The starting design is a 64-residue helical minibinder, modelled against a bacterial FPG-type domain-containing protein. Nothing here was measured: the structures and the effects on binding all come from computation.

Target: MIADRVALQAMDPGGVDVSTTDLAAFSERLLRENHTLKRQLTDPRLFSGIGNACSDEILHRARLSPILLSKAMQPAQVAQLFGAARAVLAEWTERLRNEAGDWPGKVTAFHPQMAAHGRYGQPCPVCGTPVQRIVHADNETNYCARCQTGGKLLADRALSRLLKASWPKNVDELG

Starting design: DELLQAFQLFVFLYDTDIEKKGIKISDKFIKKLVKLFKKSPKVFKLFKDFLKENDPEIYKKFFQ

The binder's first helix makes most of the contacts. Its Phe7, Gln8, Leu9 and Val11 cover the target loop bearing Ile67 and Leu69, while Phe12 reaches the target's Lys38, Ile134 and His136. Binder Gln5, Asp15 and Asp17 hydrogen-bond to the target's Leu153 backbone, His35 and Ala137 backbone, respectively. The second helix rests on target Leu162, Leu163 and Trp167, and the third meets target His35.

Each mutant is built on, and compared with, the best design so far, called the parent. Mutations always refer to the binder.

## Mutant 1: D17F

Will the target be bound less tightly after D17F, in the first helix?

Prediction: No, about equally tightly. Asp17 gives up its hydrogen bond to the backbone of target Ala137, while the new ring lies against target Val171. Binder Phe29 also picks up target Ser166. Gains and losses may cancel, and the parent stays.

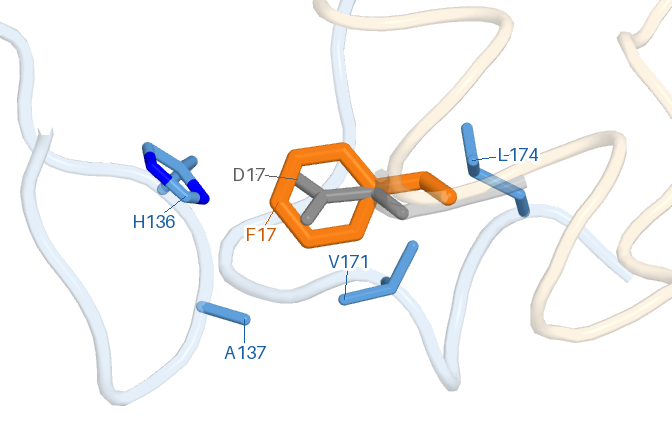
D17F near His136, Ala137, Val171 and Leu174, with the old side chain gray, the new one orange and target residues blue. These views use one predicted model apiece and draw its polar contacts as dashes; only those that persist from model to model count as bonds in the text.

## Mutant 2: F10N

What does F10N, in the first helix, do to the interaction with the target?

Prediction: It loosens the interaction greatly, and the mutant has no reliable placement on the target. Phe10 only grazes target Leu159, so its contacts do not explain the loss. The ring may support the binder's own fold, which a small polar asparagine, poorly suited to helices, could unsettle. Phe10 stays.

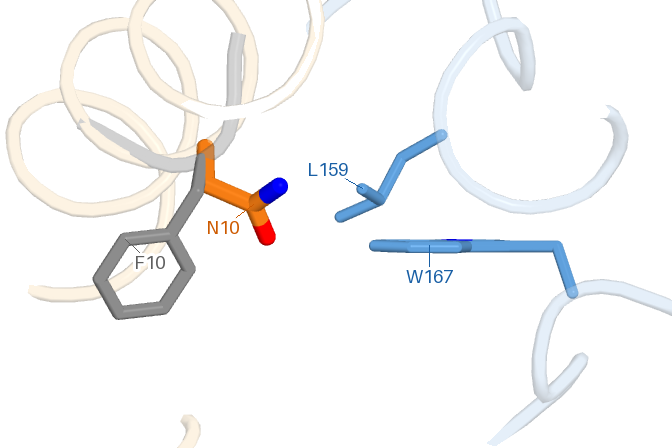
F10N, overlaid on the parent's pose, near target Leu159 and Trp167.

## Mutant 3: A6I

How does A6I, in the first helix, affect affinity for the target?

Prediction: There is no discernible effect. Ala6 lies just within reach of target Leu159 and Leu162, and the larger isoleucine settles against Leu159. The added hydrophobic contact apparently counts for little, and the mutation is not kept.

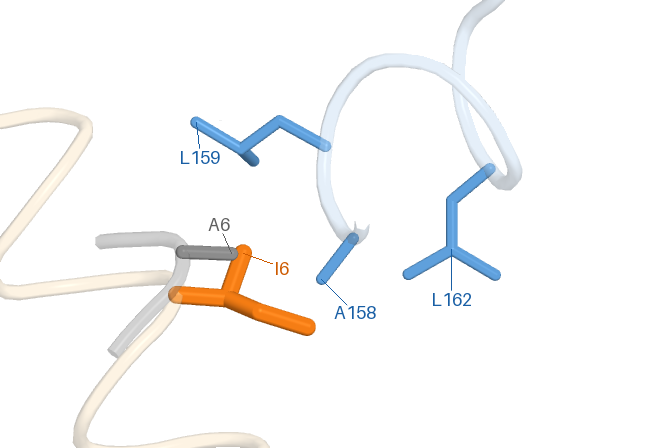
A6I beside target Ala158, Leu159 and Leu162.

## Mutant 4: D1E

Will D1E, at the binder's N-terminus, weaken its hold on the target?

Prediction: No, the hold is about the same. Asp1 hardly reaches target Lys152, whereas the longer glutamate forms a salt bridge with it. An exposed ion pair at a chain end competes with water and probably adds little. The parent is unchanged.

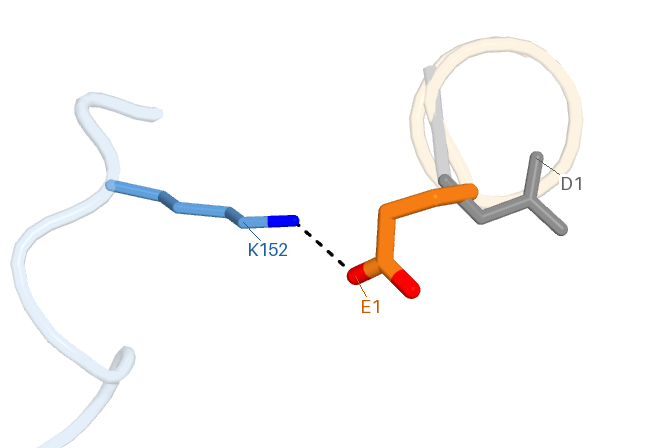
D1E and target Lys152.

## Mutant 5: L36Y

What does L36Y, in the second helix, do to the interaction?

Prediction: It tightens the interaction. Leu36 rests on target Leu162 and Leu163; tyrosine instead lies against target Ala158 and Asp156, hydrogen-bonding to the latter. A ring tipped with a hydroxyl seems to suit this border between helix and polar loop.

The first helix also engages that loop more fully: Gln5 bonds to the backbone of target Ala155, Leu9 meets the same residue, and Ala6 meets target Asp156. Although binder Leu13 loses target Trp167, this mutant becomes the parent.

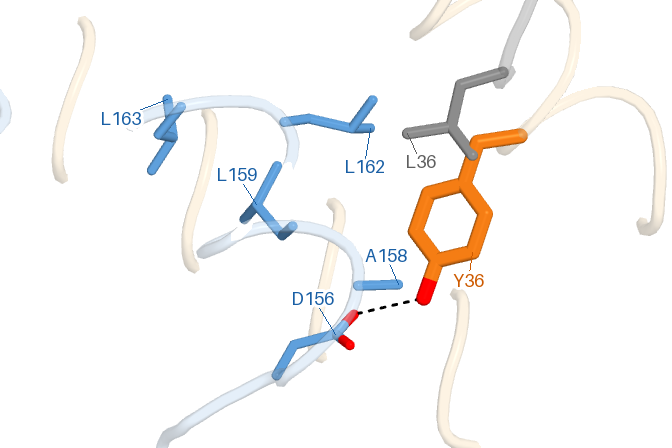
L36Y among target Asp156, Ala158, Leu159, Leu162 and Leu163.

## Mutant 6: L9H

How does affinity respond to L9H, in the first helix?

Prediction: Affinity falls steeply, and no dependable binding arrangement emerges. Leu9 nestles among the target's Ile67, Leu154 and Ala155. These nonpolar side chains offer histidine's ring nitrogens no partners, which probably makes it costly to bury. Leu9 is retained.

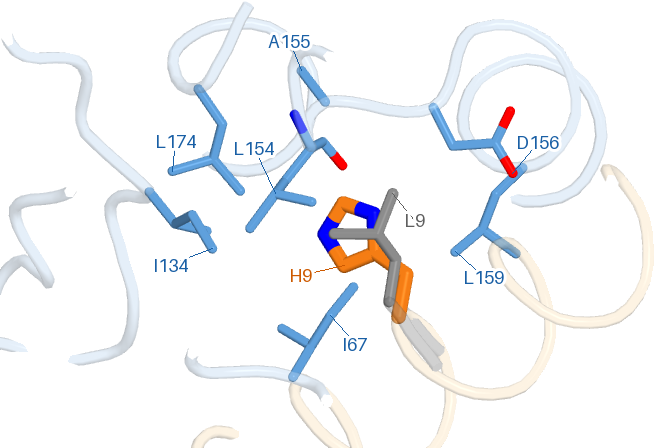
L9H with target Ile67, Ile134, Leu154, Ala155 and Leu159.

## Mutant 7: Q5L

Will the target be held less tightly after Q5L, early in the first helix?

Prediction: Yes, less tightly. Gln5 hydrogen-bonds to the backbone of target Leu153 and Ala155. Leucine cannot make these bonds and only brushes the site. Binder Ala6 and Leu9 also lose contacts with that loop, suggesting that the glutamine pins the helix to it. The mutation is dropped.

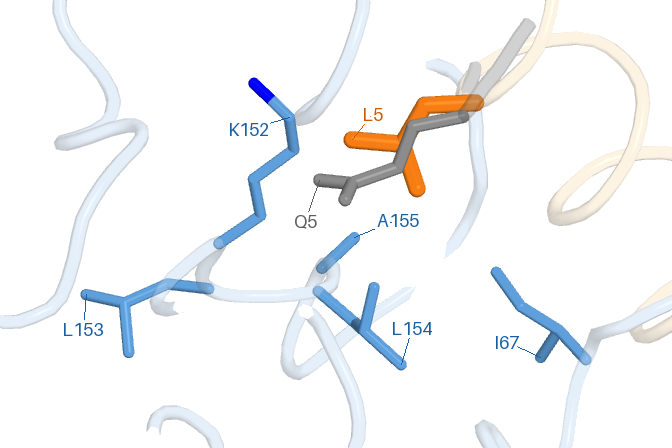
Q5L near target Ile67, Leu153, Leu154 and Ala155.

## Mutant 8: Q5E and E19K

What do Q5E and E19K, both in the first helix, do to the interaction?

Prediction: Together they loosen it. Glu5 forms a salt bridge with target Lys152 but gives up the backbone bonds, perhaps because it lacks glutamine's hydrogen-bond donor. Lys19 finds no lasting partner, whereas Glu19 pairs with target Arg39. Either change could be responsible, and neither is kept.

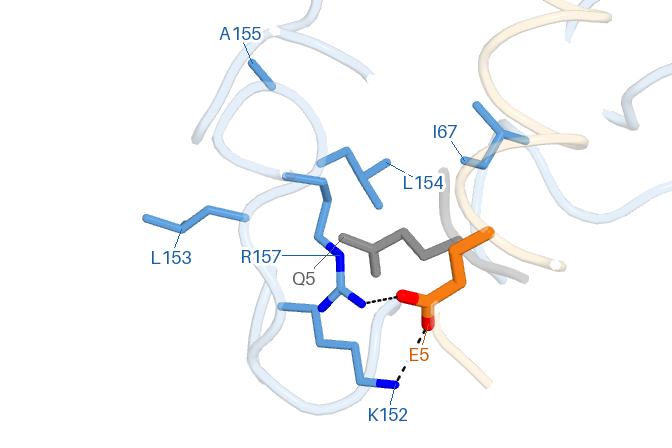
Q5E near target Lys152, Leu153, Leu154 and Ala155.

## Mutant 9: L13Y and K21R

What is the effect of L13Y with K21R, both in the first helix, on affinity?

Prediction: Affinity increases. Leu13 only skims its target neighbours, while tyrosine reaches target Ile134 and Leu163. Arg21 gives up the salt bridge from Lys21 to target Asp138 and merely grazes target Asn170. Binder Phe10 and Tyr36 gain contacts with target Leu159 and Leu162, respectively. Better filling of hydrophobic space is a plausible cause, but neither mutation is tested alone. Both pass into the new parent.

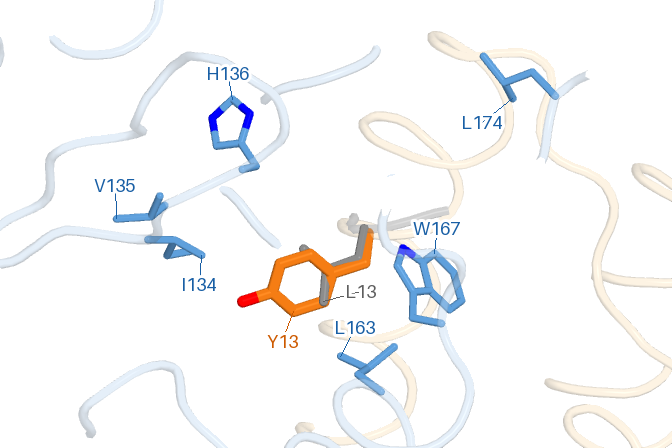
L13Y among target Ile134, His136, Leu163 and Trp167.

## Mutant 10: F50Y

Will binding be weaker after F50Y, in the third helix?

Prediction: Yes, much weaker. Phe50 lies against target His35, but tyrosine makes only glancing contact with His35 and neighbouring Asn34. Binder Asn54 loses its hydrogen bond to His35, and the Phe10 and Tyr36 contacts just gained disappear. The extra hydroxyl may not fit here, shifting the binder. Phe50 stays.

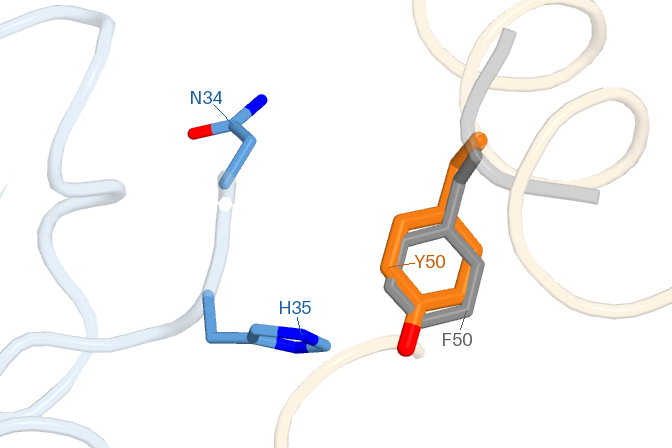
F50Y beside target Asn34 and His35.

## Mutant 11: T16F

What does T16F, in the first helix, do to the interaction?

Prediction: It tightens the interaction. Thr16 touches only target His136; phenylalanine keeps that contact and extends to Lys38 and Arg39 on a target helix. Although charged at their tips, these residues have long hydrocarbon stems, which probably make a good bed for a ring. This mutant is the new parent.

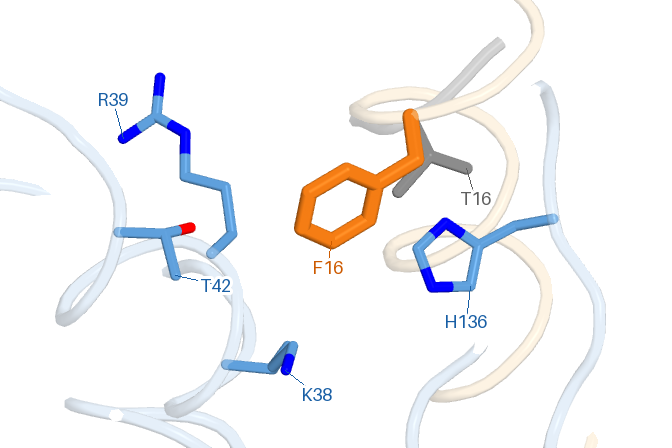
T16F with target Lys38, Arg39, Thr42 and His136.

## Mutant 12: I18V

How does I18V, in the first helix, affect affinity?

Prediction: Affinity decreases. Both side chains touch target Trp167, but valine is a carbon shorter and may cover it less well. Binder Phe10 moves from target Leu159 to Trp167, and binder Asp17 loses target His136. Other contacts appear, so the cause is uncertain. Ile18 remains.

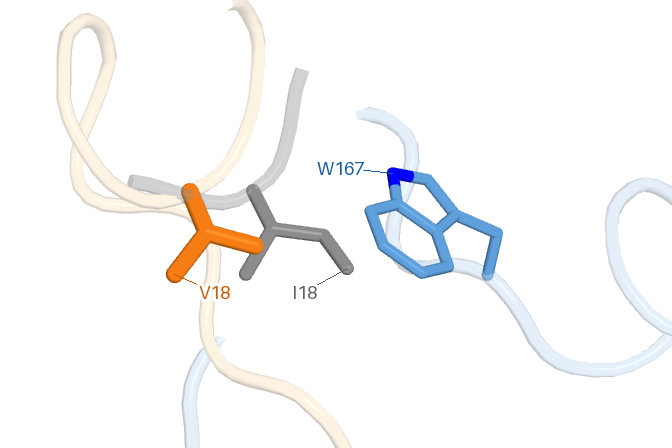
I18V against target Trp167.

## Mutant 13: K32M

Will the target be bound less tightly after K32M, in the second helix?

Prediction: No, about equally tightly. Lysine and methionine both lie against target Leu162, suggesting that the long chain supplies the contact and the charge matters little. The parent keeps Lys32.

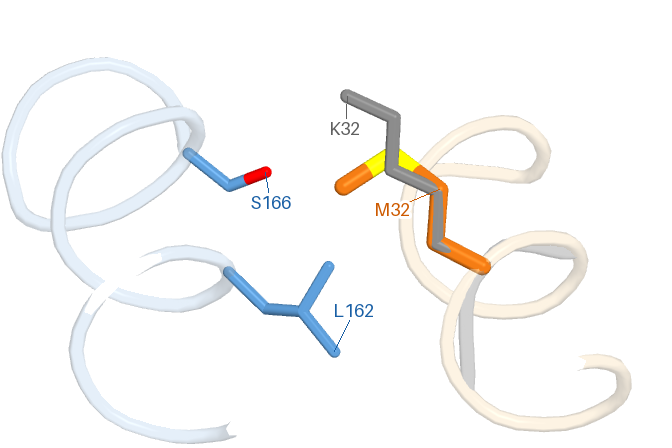
K32M near target Leu162 and Ser166.

## Mutant 14: E2Q

What does E2Q, at the start of the first helix, do to the interaction?

Prediction: Nothing notable; the interaction holds. Both residues sit at the fringe of target Asp156, probably too loosely for the charge to matter. Binder Asp17 loses contact with target Trp167 at no evident cost. The mutation is not adopted.

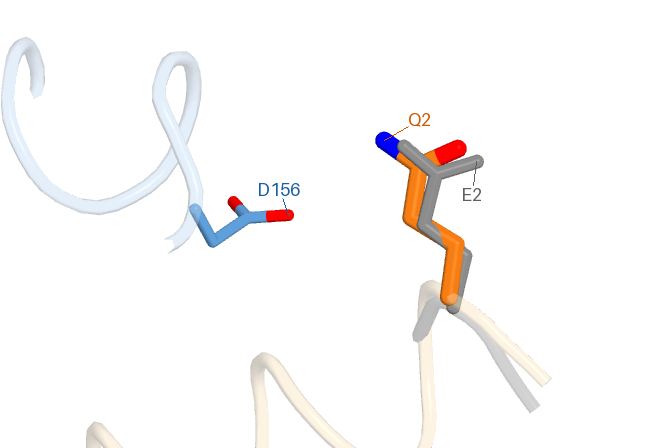
E2Q and target Asp156.

## Mutant 15: L9I and F16K

How do L9I and F16K, both in the first helix, affect affinity?

Prediction: Affinity decreases sharply. Ile9 keeps target Ala155 and gains Leu159, but loses Ile67 and Leu154. Lys16 hydrogen-bonds to target Thr42 yet leaves the Lys38 and Arg39 that the ring covers, possibly repelled by their charge. The loss cannot be assigned to either mutation, and both are discarded.

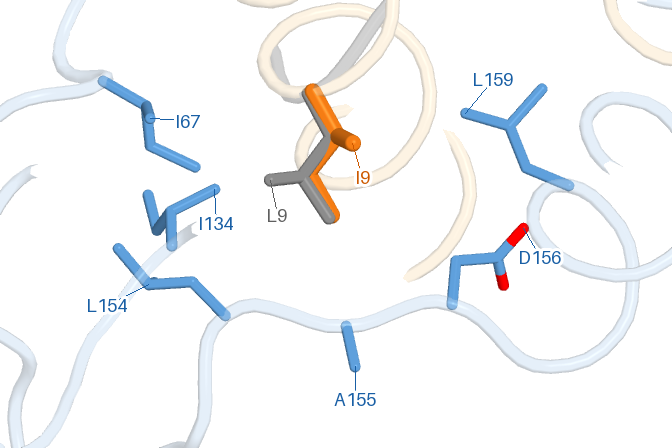
L9I with target Ile67, Leu154, Ala155 and Leu159.

## Mutant 16: L9M and F16Y

Will binding be weaker with L9M and F16Y at those same positions?

Prediction: Yes, far weaker. Met9 keeps target Ile67 and Leu154 but trades Ala155 for Ile134, while binder Gln5 loses its bond to the Ala155 backbone. Tyr16 preserves the ring's contacts and adds a hydrogen bond to target Thr42. The disturbed loop contacts hint at position 9, but the effects cannot be separated. The parent stands.

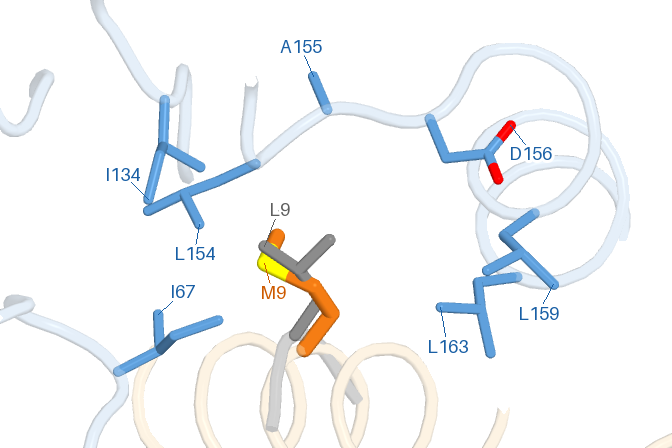
L9M with target Ile67, Ile134, Leu154 and Ala155.

## Mutant 17: D17F

What does D17F do to the interaction in the current parent?

Prediction: It loosens the interaction. The ring keeps the aspartate's contacts with target His136, Ala137 and Trp167 and adds Glu173 and Leu174. However, the hydrogen bond to the Ala137 backbone goes, as does binder Phe10's contact with target Leu159. The same mutation is neutral in the starting design, so its cost appears to depend on its surroundings. Asp17 stays.

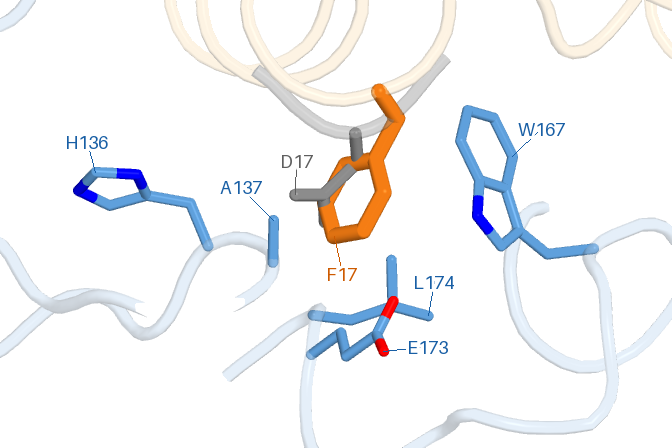
D17F among target His136, Ala137, Trp167, Glu173 and Leu174.

## Mutant 18: Q8L

What is the effect of Q8L, in the first helix, on affinity?

Prediction: Affinity drops markedly. Like glutamine, leucine lies against target Ile67 and Leu69, so the local contacts give no explanation. Binder Gln5, Ala6 and Leu9 lose contacts with target Ala155 or Asp156, suggesting that the helix shifts. Gln8 is kept.

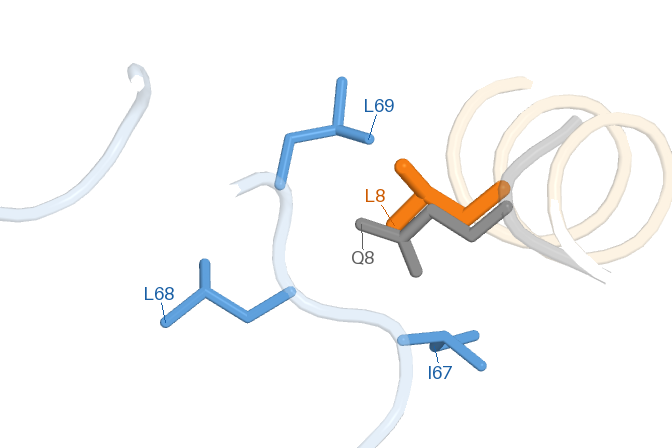
Q8L beside target Ile67, Leu68 and Leu69.

## Mutant 19: F16D

Will the target be bound less tightly after F16D, in the first helix?

Prediction: Yes, much less tightly. Asp16 hydrogen-bonds to target His136 and the Ala137 backbone, but gives up the ring's contacts with target Lys38 and Arg39. Neighbouring binder Asp17 loses its own bond to Ala137. Even with new salt bridges elsewhere, polar contacts apparently cannot replace the ring. Phe16 remains.

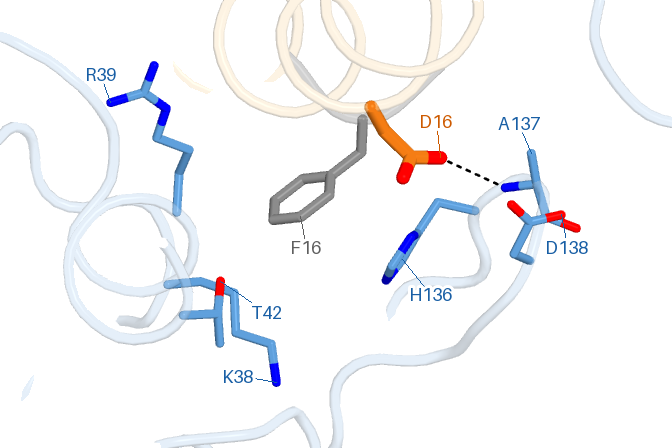
F16D near target Lys38, Arg39, His136 and Ala137.

## The final design

The best design is mutant 11, carrying L13Y, T16F, K21R and L36Y. It is predicted to bind far better than the starting design, with a confidently modelled interface.

Final design: DELLQAFQLFVFYYDFDIEKRGIKISDKFIKKLVKYFKKSPKVFKLFKDFLKENDPEIYKKFFQ

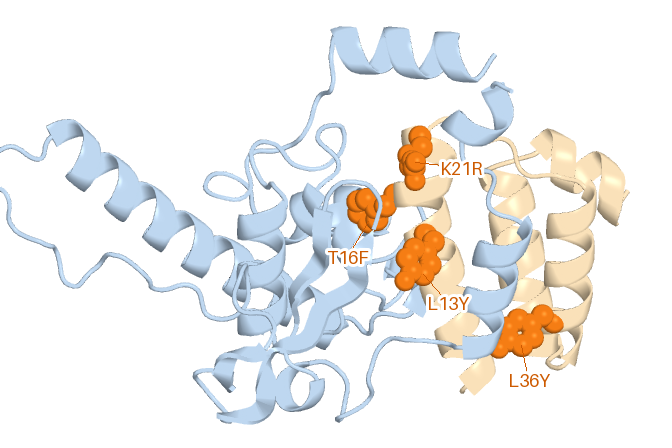
The final complex, with the target pale blue, the binder pale orange and side chains that differ from the start as orange spheres.

## What this target wants

The predictions favor a binder whose first helix carries the interface, with leucine at position 9 against target Ile67, Leu154 and Ala155, and phenylalanine at 16 across target Lys38, Arg39 and His136. They also favor Phe10 near target Leu159, Ile18 on target Trp167, and Tyr13 against target Ile134 and Leu163, though Tyr13 is tested only alongside Arg21. Binder Phe7, Val11, Phe12 and Asp15 keep their places at the interface but are never varied.

The preferred polar side chains are Gln5 and Asp17, both bonded to target backbone, and Gln8 beside target Ile67 and Leu69. The other helices contribute Tyr36, bonded to target Asp156, and Phe50, against target His35.

The predictions argue against histidine at binder position 9, asparagine at 10, aspartate at 16, valine at 18, tyrosine at 50, and leucine at 5 or 8. The changes tried at positions 1, 2, 6 and 32 make little difference, and an extra salt bridge or hydrogen bond does not by itself mean tighter predicted binding.